The target was a YdhG-like domain-containing protein from Chryseobacterium, possibly a single domain of it. The site was a largely helical surface, rich in acidic side chains, with exposed hydrophobic residues among them.

Target sequence: MMNKAFQHIDEYIVSFPESTQEKLYLLRELIHSQTPNIEEYIGYQMPAFKYKERPLIYFAGYKNHIGLYL

The binder was a nanobody, with this starting sequence: QVQLVESGGGSVQAGGSLRLSCAASGNISSIDVYGWFRQAPGKEREGVAALLVDYDFPYYADSVKGRFTVSLDNAKNTVYLQMNSLKPEDTALYYCAAIVEDPYSYPLRPRFYKYWGQGTQVTVSA

Numbering is sequential along each chain; residues named here up to 40 are the target's, and those from 52 upward are the binder's. All structures and outcomes came from computation, with no assay behind them. Each candidate was made from, and compared with, the best design so far, called the reference.

## Candidate 1

The edits were arginine in place of Tyr55 in CDR2, and aspartate in place of Ser105 and alanine in place of Leu108 in CDR3. The old residues respectively lay against the target's His8, grazed Tyr25 and met Glu18. The complex was predicted to be far less stable. No reliable pose emerged, so the cause could not be traced to any one edit.

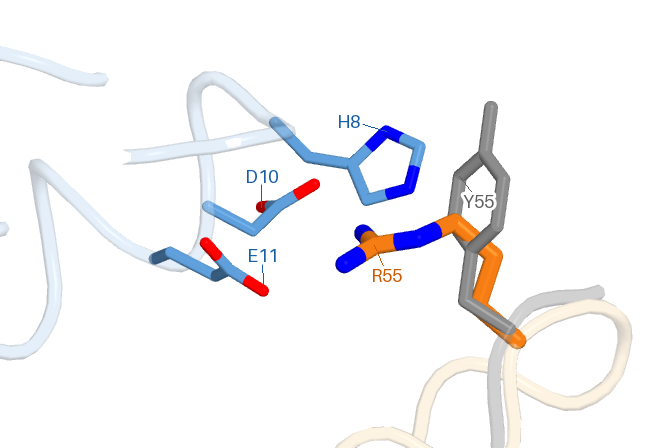
Arginine in place of Tyr55, laid onto the reference pose near His8, Asp10 and Glu11, with the old side chain gray, the new one orange and target residues blue. Each close-up shows one of several predicted models, with close polar atoms joined by dashes; the text counts only contacts that most of the models share.

## Candidate 2

Leucine went in place of Tyr55, beside the target's His8, with asparagine in place of Asp102 and lysine in place of Phe112, CDR3 residues without steady target contact. The modelled interface became stronger, and this became the reference.

Leu55 still met His8, positions 102 and 112 still made no steady contact, and the binder's Arg111 gained a salt bridge to Glu29. A more positive binder may have suited the acidic surface, though no edit was tested alone.

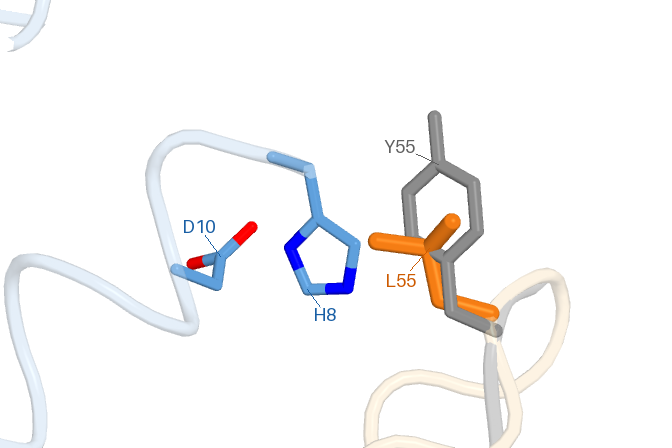
Leucine in place of Tyr55, with the target's His8 and Asp10.

## Candidate 3

This candidate had tryptophan in place of Tyr59 and valine in place of Pro107. Tyr59, in CDR2, had hydrogen-bonded to the target's Asp10 and nestled against Ile13, Val14 and Tyr25; Pro107, in CDR3, had rested on Tyr25. The predicted effect on binding was strongly unfavorable. No dependable pose was found. The larger ring may have fitted poorly, or the loop may have needed proline's rigidity.

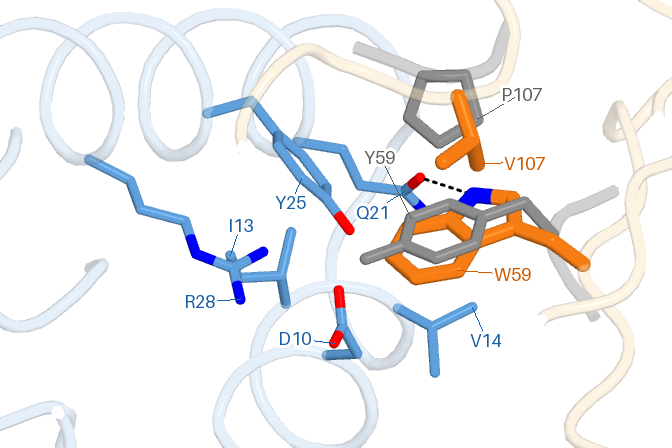
Tryptophan in place of Tyr59 and valine in place of Pro107, with target residues including Asp10, Val14 and Tyr25.

## Candidate 4

In CDR2, isoleucine went in place of Leu52, which had touched the target's Asp10, and arginine in place of Leu55, which had touched His8. The computed verdict on binding was favorable, and both edits were carried forward in the new reference.

Arg55 added a hydrogen bond to its packing on His8, Ile52 only brushed Tyr25, and the binder's Phe57 lost a contact with His8. The hydrogen bond plausibly helped, though Ile52 may share the credit. Arginine at 55 alone was therefore unlikely to explain candidate 1.

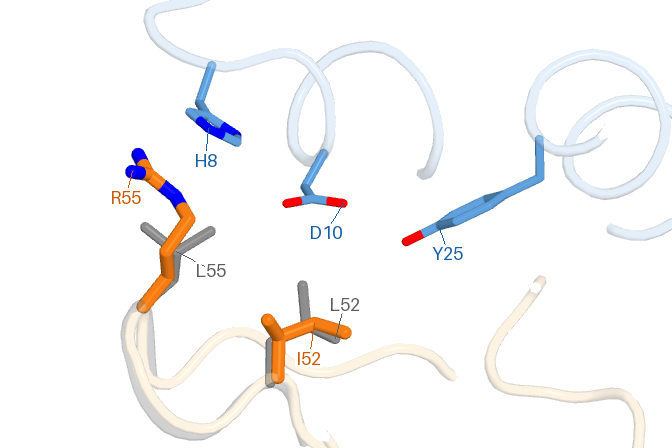
Arginine in place of Leu55 and isoleucine in place of Leu52, with the target's His8, Asp10 and Tyr25.

## Candidate 5

The edits were aspartate in place of Tyr106 and methionine in place of Pro107. Both CDR3 residues had leaned on the target's Tyr25, and Tyr106 had also covered Glu22 and hydrogen-bonded to Gln21 and the Glu18 backbone. Against the reference, the computed outcome was strongly negative for binding, with no trustworthy pose. Trading a broad ring for a negative charge beside glutamates was a likely cause, alongside the lost proline.

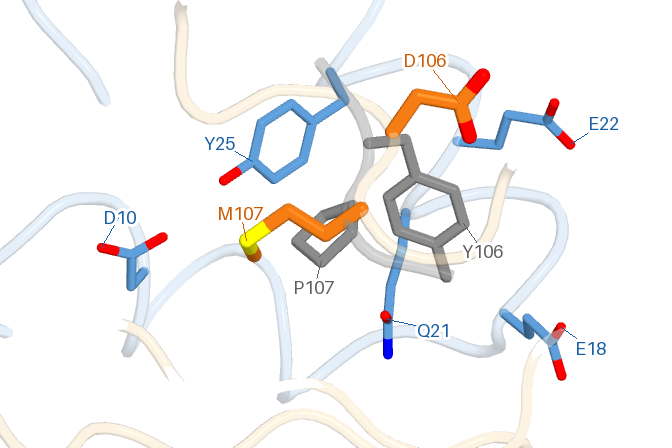
Aspartate in place of Tyr106 and methionine in place of Pro107, laid onto the reference pose near Glu18, Gln21, Glu22 and Tyr25.

## Candidate 6

Leucine went in place of Phe57, which had spanned the target's Asp10, Glu11 and Val14 from CDR2, and phenylalanine in place of Tyr106, the hydrogen-bond partner of Glu18 and Gln21. The complex was predicted to be less stable.

Phe106 kept most of the packing but neither hydrogen bond. Leu57 missed Val14, and the binder's Tyr59 shifted its hydrogen bonding to the target backbone and left Ile13. Both the missing hydroxyl and the smaller side chain at 57 may have mattered.

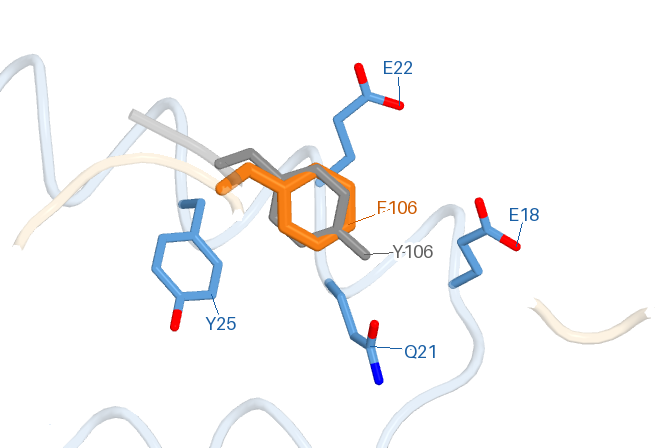
Phenylalanine in place of Tyr106, with the target's Glu18, Gln21, Glu22 and Tyr25.

## Candidate 7

This candidate had arginine in place of Phe57, tyrosine in place of Ser105 and asparagine in place of Tyr106. Phe57 had covered the target's Asp10, Glu11 and Val14, Ser105 had skimmed Tyr25 and Glu29, and Tyr106 had bridged from Glu18 to Tyr25. The modelled interface became far weaker. No pose could be trusted, perhaps because two well-packed rings were removed together.

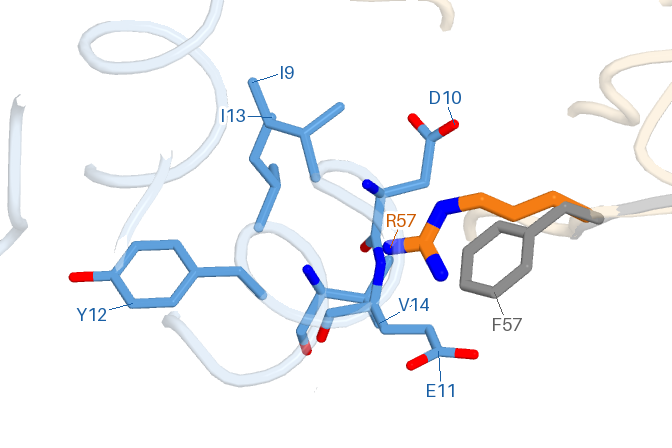
Arginine in place of Phe57, laid onto the reference pose near Asp10, Glu11 and Val14.

## Candidate 8

Tyrosine went in place of Phe57, over the target's Asp10, Glu11 and Val14, and arginine in place of Leu108, against Glu18. The predicted effect on binding was sharply unfavorable.

Arg108 formed a salt bridge with Glu18, while Tyr57 exchanged Glu11 for His8. The binder's Arg55 left His8 for a salt bridge with Asp10, which put it near the target's like-charged Arg28, and Tyr59 lost Ile13. The new ion pairs apparently did not repay this rearrangement.

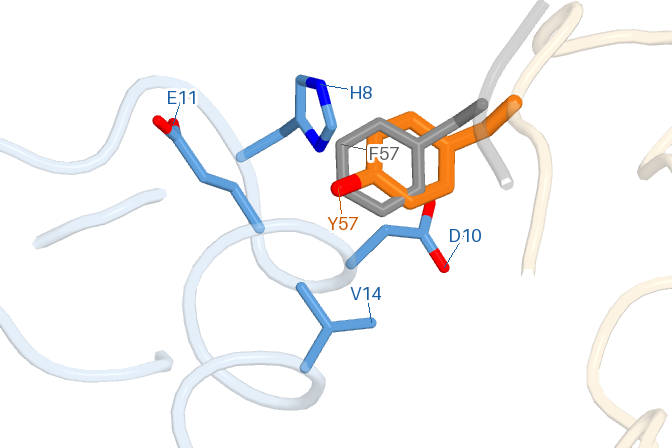
Tyrosine in place of Phe57, with the target's His8, Asp10, Glu11 and Val14.

## Candidate 9

The CDR3 edits were isoleucine in place of Pro103 and glycine in place of Ser105. Both old residues had grazed the target's Tyr25, and Ser105 also Glu29. The computed verdict on binding was strongly unfavorable.

The new residues still only grazed Tyr25, yet Arg55 again traded its His8 hydrogen bond for Asp10, and Tyr59 lost Ile13. The local contacts explained little; a more flexible loop may have unsettled the pose.

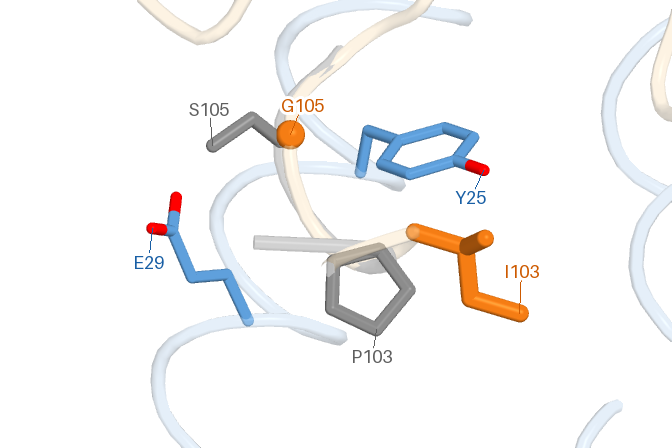
Glycine in place of Ser105 and isoleucine in place of Pro103, with the target's Tyr25 and Glu29.

## Candidate 10

Isoleucine went in place of Phe57, which had lain across the target's Asp10, Glu11 and Val14, and asparagine in place of Arg109, a CDR3 residue salt-bridged to Glu18 and Glu22. The computed outcome for binding fell far below the reference.

Ile57 touched only Asp10, and Asn109 made no steady contact. Reduced packing and the loss of a long, positive side chain between the glutamates probably both contributed.

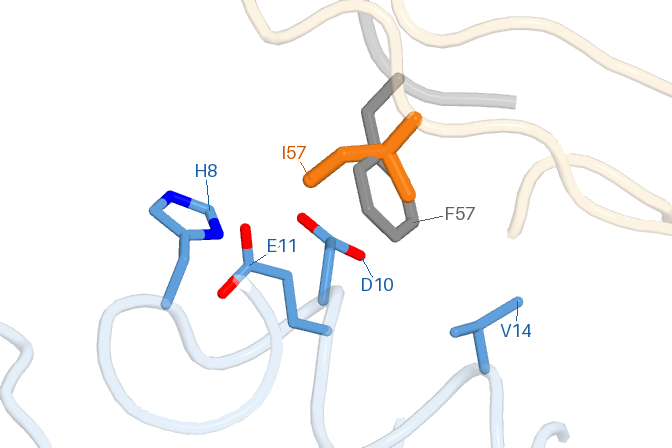
Isoleucine in place of Phe57, with the target's His8, Asp10, Glu11 and Val14.

## Candidate 11

CDR2 received threonine in place of Phe57, valine in place of Pro58 and asparagine in place of Tyr59. The two aromatic rings had covered the target's Asp10 and Val14 and their neighbors, while Pro58 had brushed Val14. The complex was predicted to be less stable.

Thr57 kept Asp10 and Val14, and Val58 remained peripheral. Asn59 kept Val14 and hydrogen-bonded to Gln21 but gave up Asp10, Ile13 and Tyr25, while the binder's Tyr106 lost its own bond to Gln21. The smaller side chains seemingly covered too little of the patch.

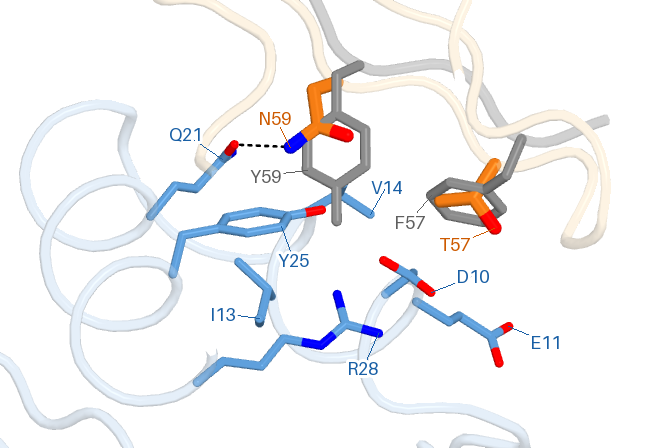
Asparagine in place of Tyr59 and threonine in place of Phe57, with target residues including Asp10, Val14 and Gln21.

## Candidate 12

The edits were arginine in place of Leu108, which had rested on the target's Glu18, and histidine in place of Arg109, which had paired with Glu18 and Glu22. The modelled interface became much weaker.

Arg108 took over the Glu18 salt bridge, His109 offered Glu22 only a hydrogen bond, and Arg55 again turned toward Asp10. Positive charge at 108 did not appear to substitute for that at 109, even with the binder's Lys112 now pairing with Glu29.

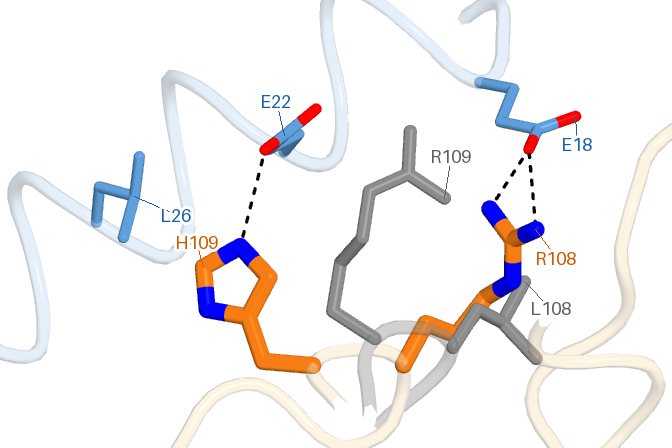
Histidine in place of Arg109 and arginine in place of Leu108, with the target's Glu18, Glu22 and Leu26.

## Candidate 13

Arginine went in place of Leu108, next to the target's Glu18, and leucine in place of Lys112, which had skimmed Glu29. The predicted effect on binding was heavily unfavorable.

Arg108 bridged to Glu18 and Leu112 stayed marginal, while Arg55 left His8 and Tyr59 lost its packing on Asp10. Every candidate with Arg108 fared far worse, which suggested a poor fit, although it always came with another edit.

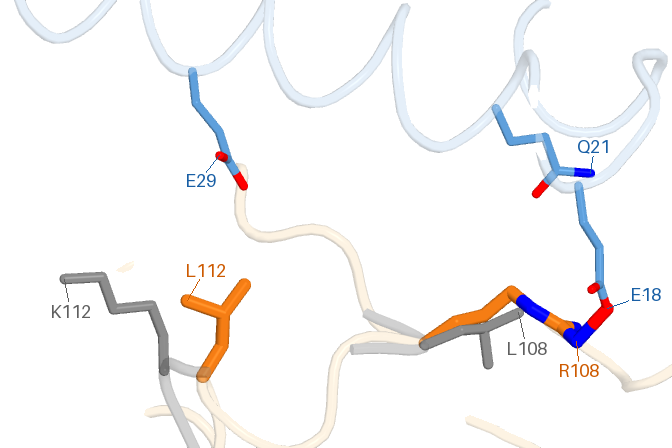
Arginine in place of Leu108 and leucine in place of Lys112, with the target's Glu18, Gln21 and Glu29.

## Candidate 14

This candidate had aspartate in place of Tyr106, histidine in place of Leu108 and glutamine in place of Lys112. The old residues had respectively spanned the target's Glu18 to Tyr25, touched Glu18 and grazed Glu29. The computed verdict on binding was strongly unfavorable. As in candidate 5, which also carried Asp106, no convincing pose emerged, consistent with repulsion from the glutamates and loss of the ring.

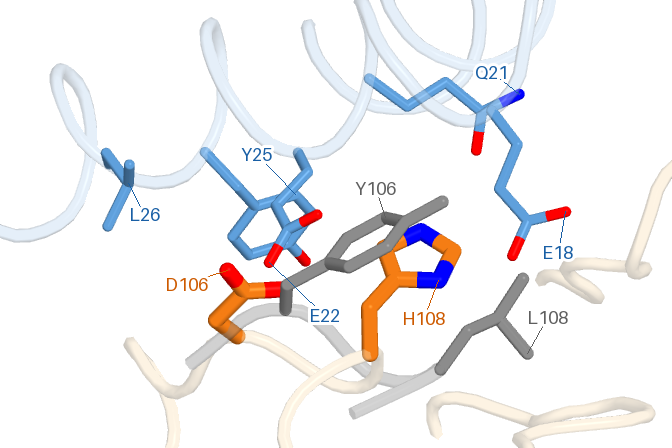
Histidine in place of Leu108 and aspartate in place of Tyr106, laid onto the reference pose near Glu18, Gln21, Glu22 and Tyr25.

## Candidate 15

Tyrosine went in place of Arg55, glycine in place of Ser105 and lysine in place of Arg109. Arg55 had hydrogen-bonded to the target's His8, Ser105 had brushed Tyr25 and Glu29, and Arg109 had paired with Glu18 and Glu22. Relative to the reference, the computed outcome was strongly negative for binding.

Tyr55 met His8 without the hydrogen bond, Gly105 stayed peripheral, and Lys109 held no steady contact. The binder's framework Asp62 also lost its hydrogen bonds to Glu18. Charge alone seemed insufficient at 109, where arginine's broad guanidinium group could engage both glutamates.

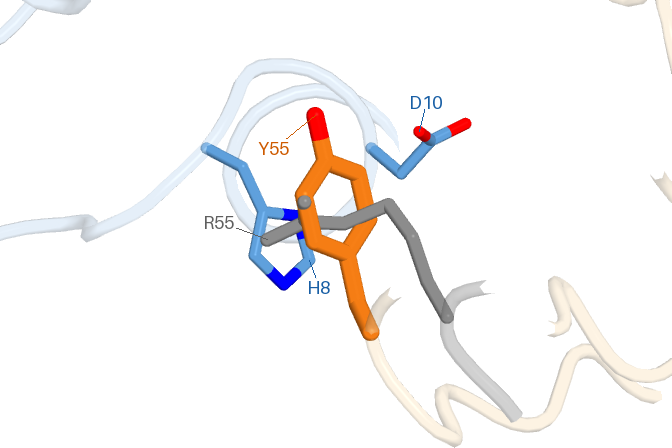
Tyrosine in place of Arg55, with the target's His8 and Asp10.

## Candidate 16

In CDR3, histidine went in place of Tyr104, which had lain against the target's Arg28, Glu29 and His32, and tryptophan in place of Pro107, which had rested on Tyr25. The complex was predicted to be far less stable.

His104 kept His32 and hydrogen-bonded to Glu40 but left Arg28 and Glu29. Trp107 still met Tyr25, while the neighboring Tyr106 lost Gln21. The smaller ring at 104 may have covered too little, or the bulk at 107 may have displaced the loop.

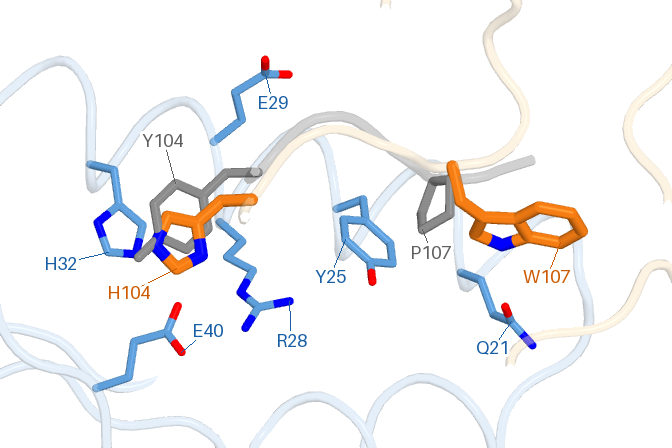
Histidine in place of Tyr104 and tryptophan in place of Pro107, with target residues including Tyr25, Arg28, His32 and Glu40.

## The resulting design

Candidate 4 was the best overall, carrying Ile52, Arg55, Asn102 and Lys112. It was predicted to bind far better than the start, with moderate confidence in the modelled interface.

Final sequence: QVQLVESGGGSVQAGGSLRLSCAASGNISSIDVYGWFRQAPGKEREGVAALIVDRDFPYYADSVKGRFTVSLDNAKNTVYLQMNSLKPEDTALYYCAAIVENPYSYPLRPRKYKYWGQGTQVTVSA

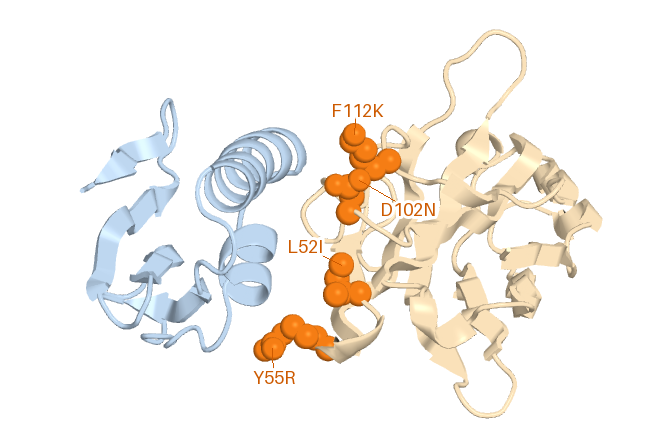
The whole final complex, with the target pale blue, the binder pale orange and side chains that differ from the start as orange spheres.

## What the predictions favored

The predictions favored an aromatic core with positive charges in particular places, although every position was judged alongside other edits. In CDR2, that meant phenylalanine at 57 over the target's Asp10, Glu11 and Val14, tyrosine at 59 bonding to Asp10 while covering Ile13, Val14 and Tyr25, and arginine at 55 bonding to His8.

In CDR3, they favored tyrosine at 106 for both its ring and its hydroxyl, tyrosine at 104 against Arg28, Glu29 and His32, compact proline at 107 on Tyr25, and leucine at 108 on Glu18. Arginine at 109 paired with Glu18 and Glu22, and arginine at 111, never edited, with Glu29.

They disfavored replacing the aromatic residues, putting aspartate near the glutamates, loosening CDR3 by removing prolines or adding glycine, and even exchanging arginine for lysine at 109. Arginine at 108 was also disfavored: on this acidic surface, an extra salt bridge was no guarantee of better predicted binding.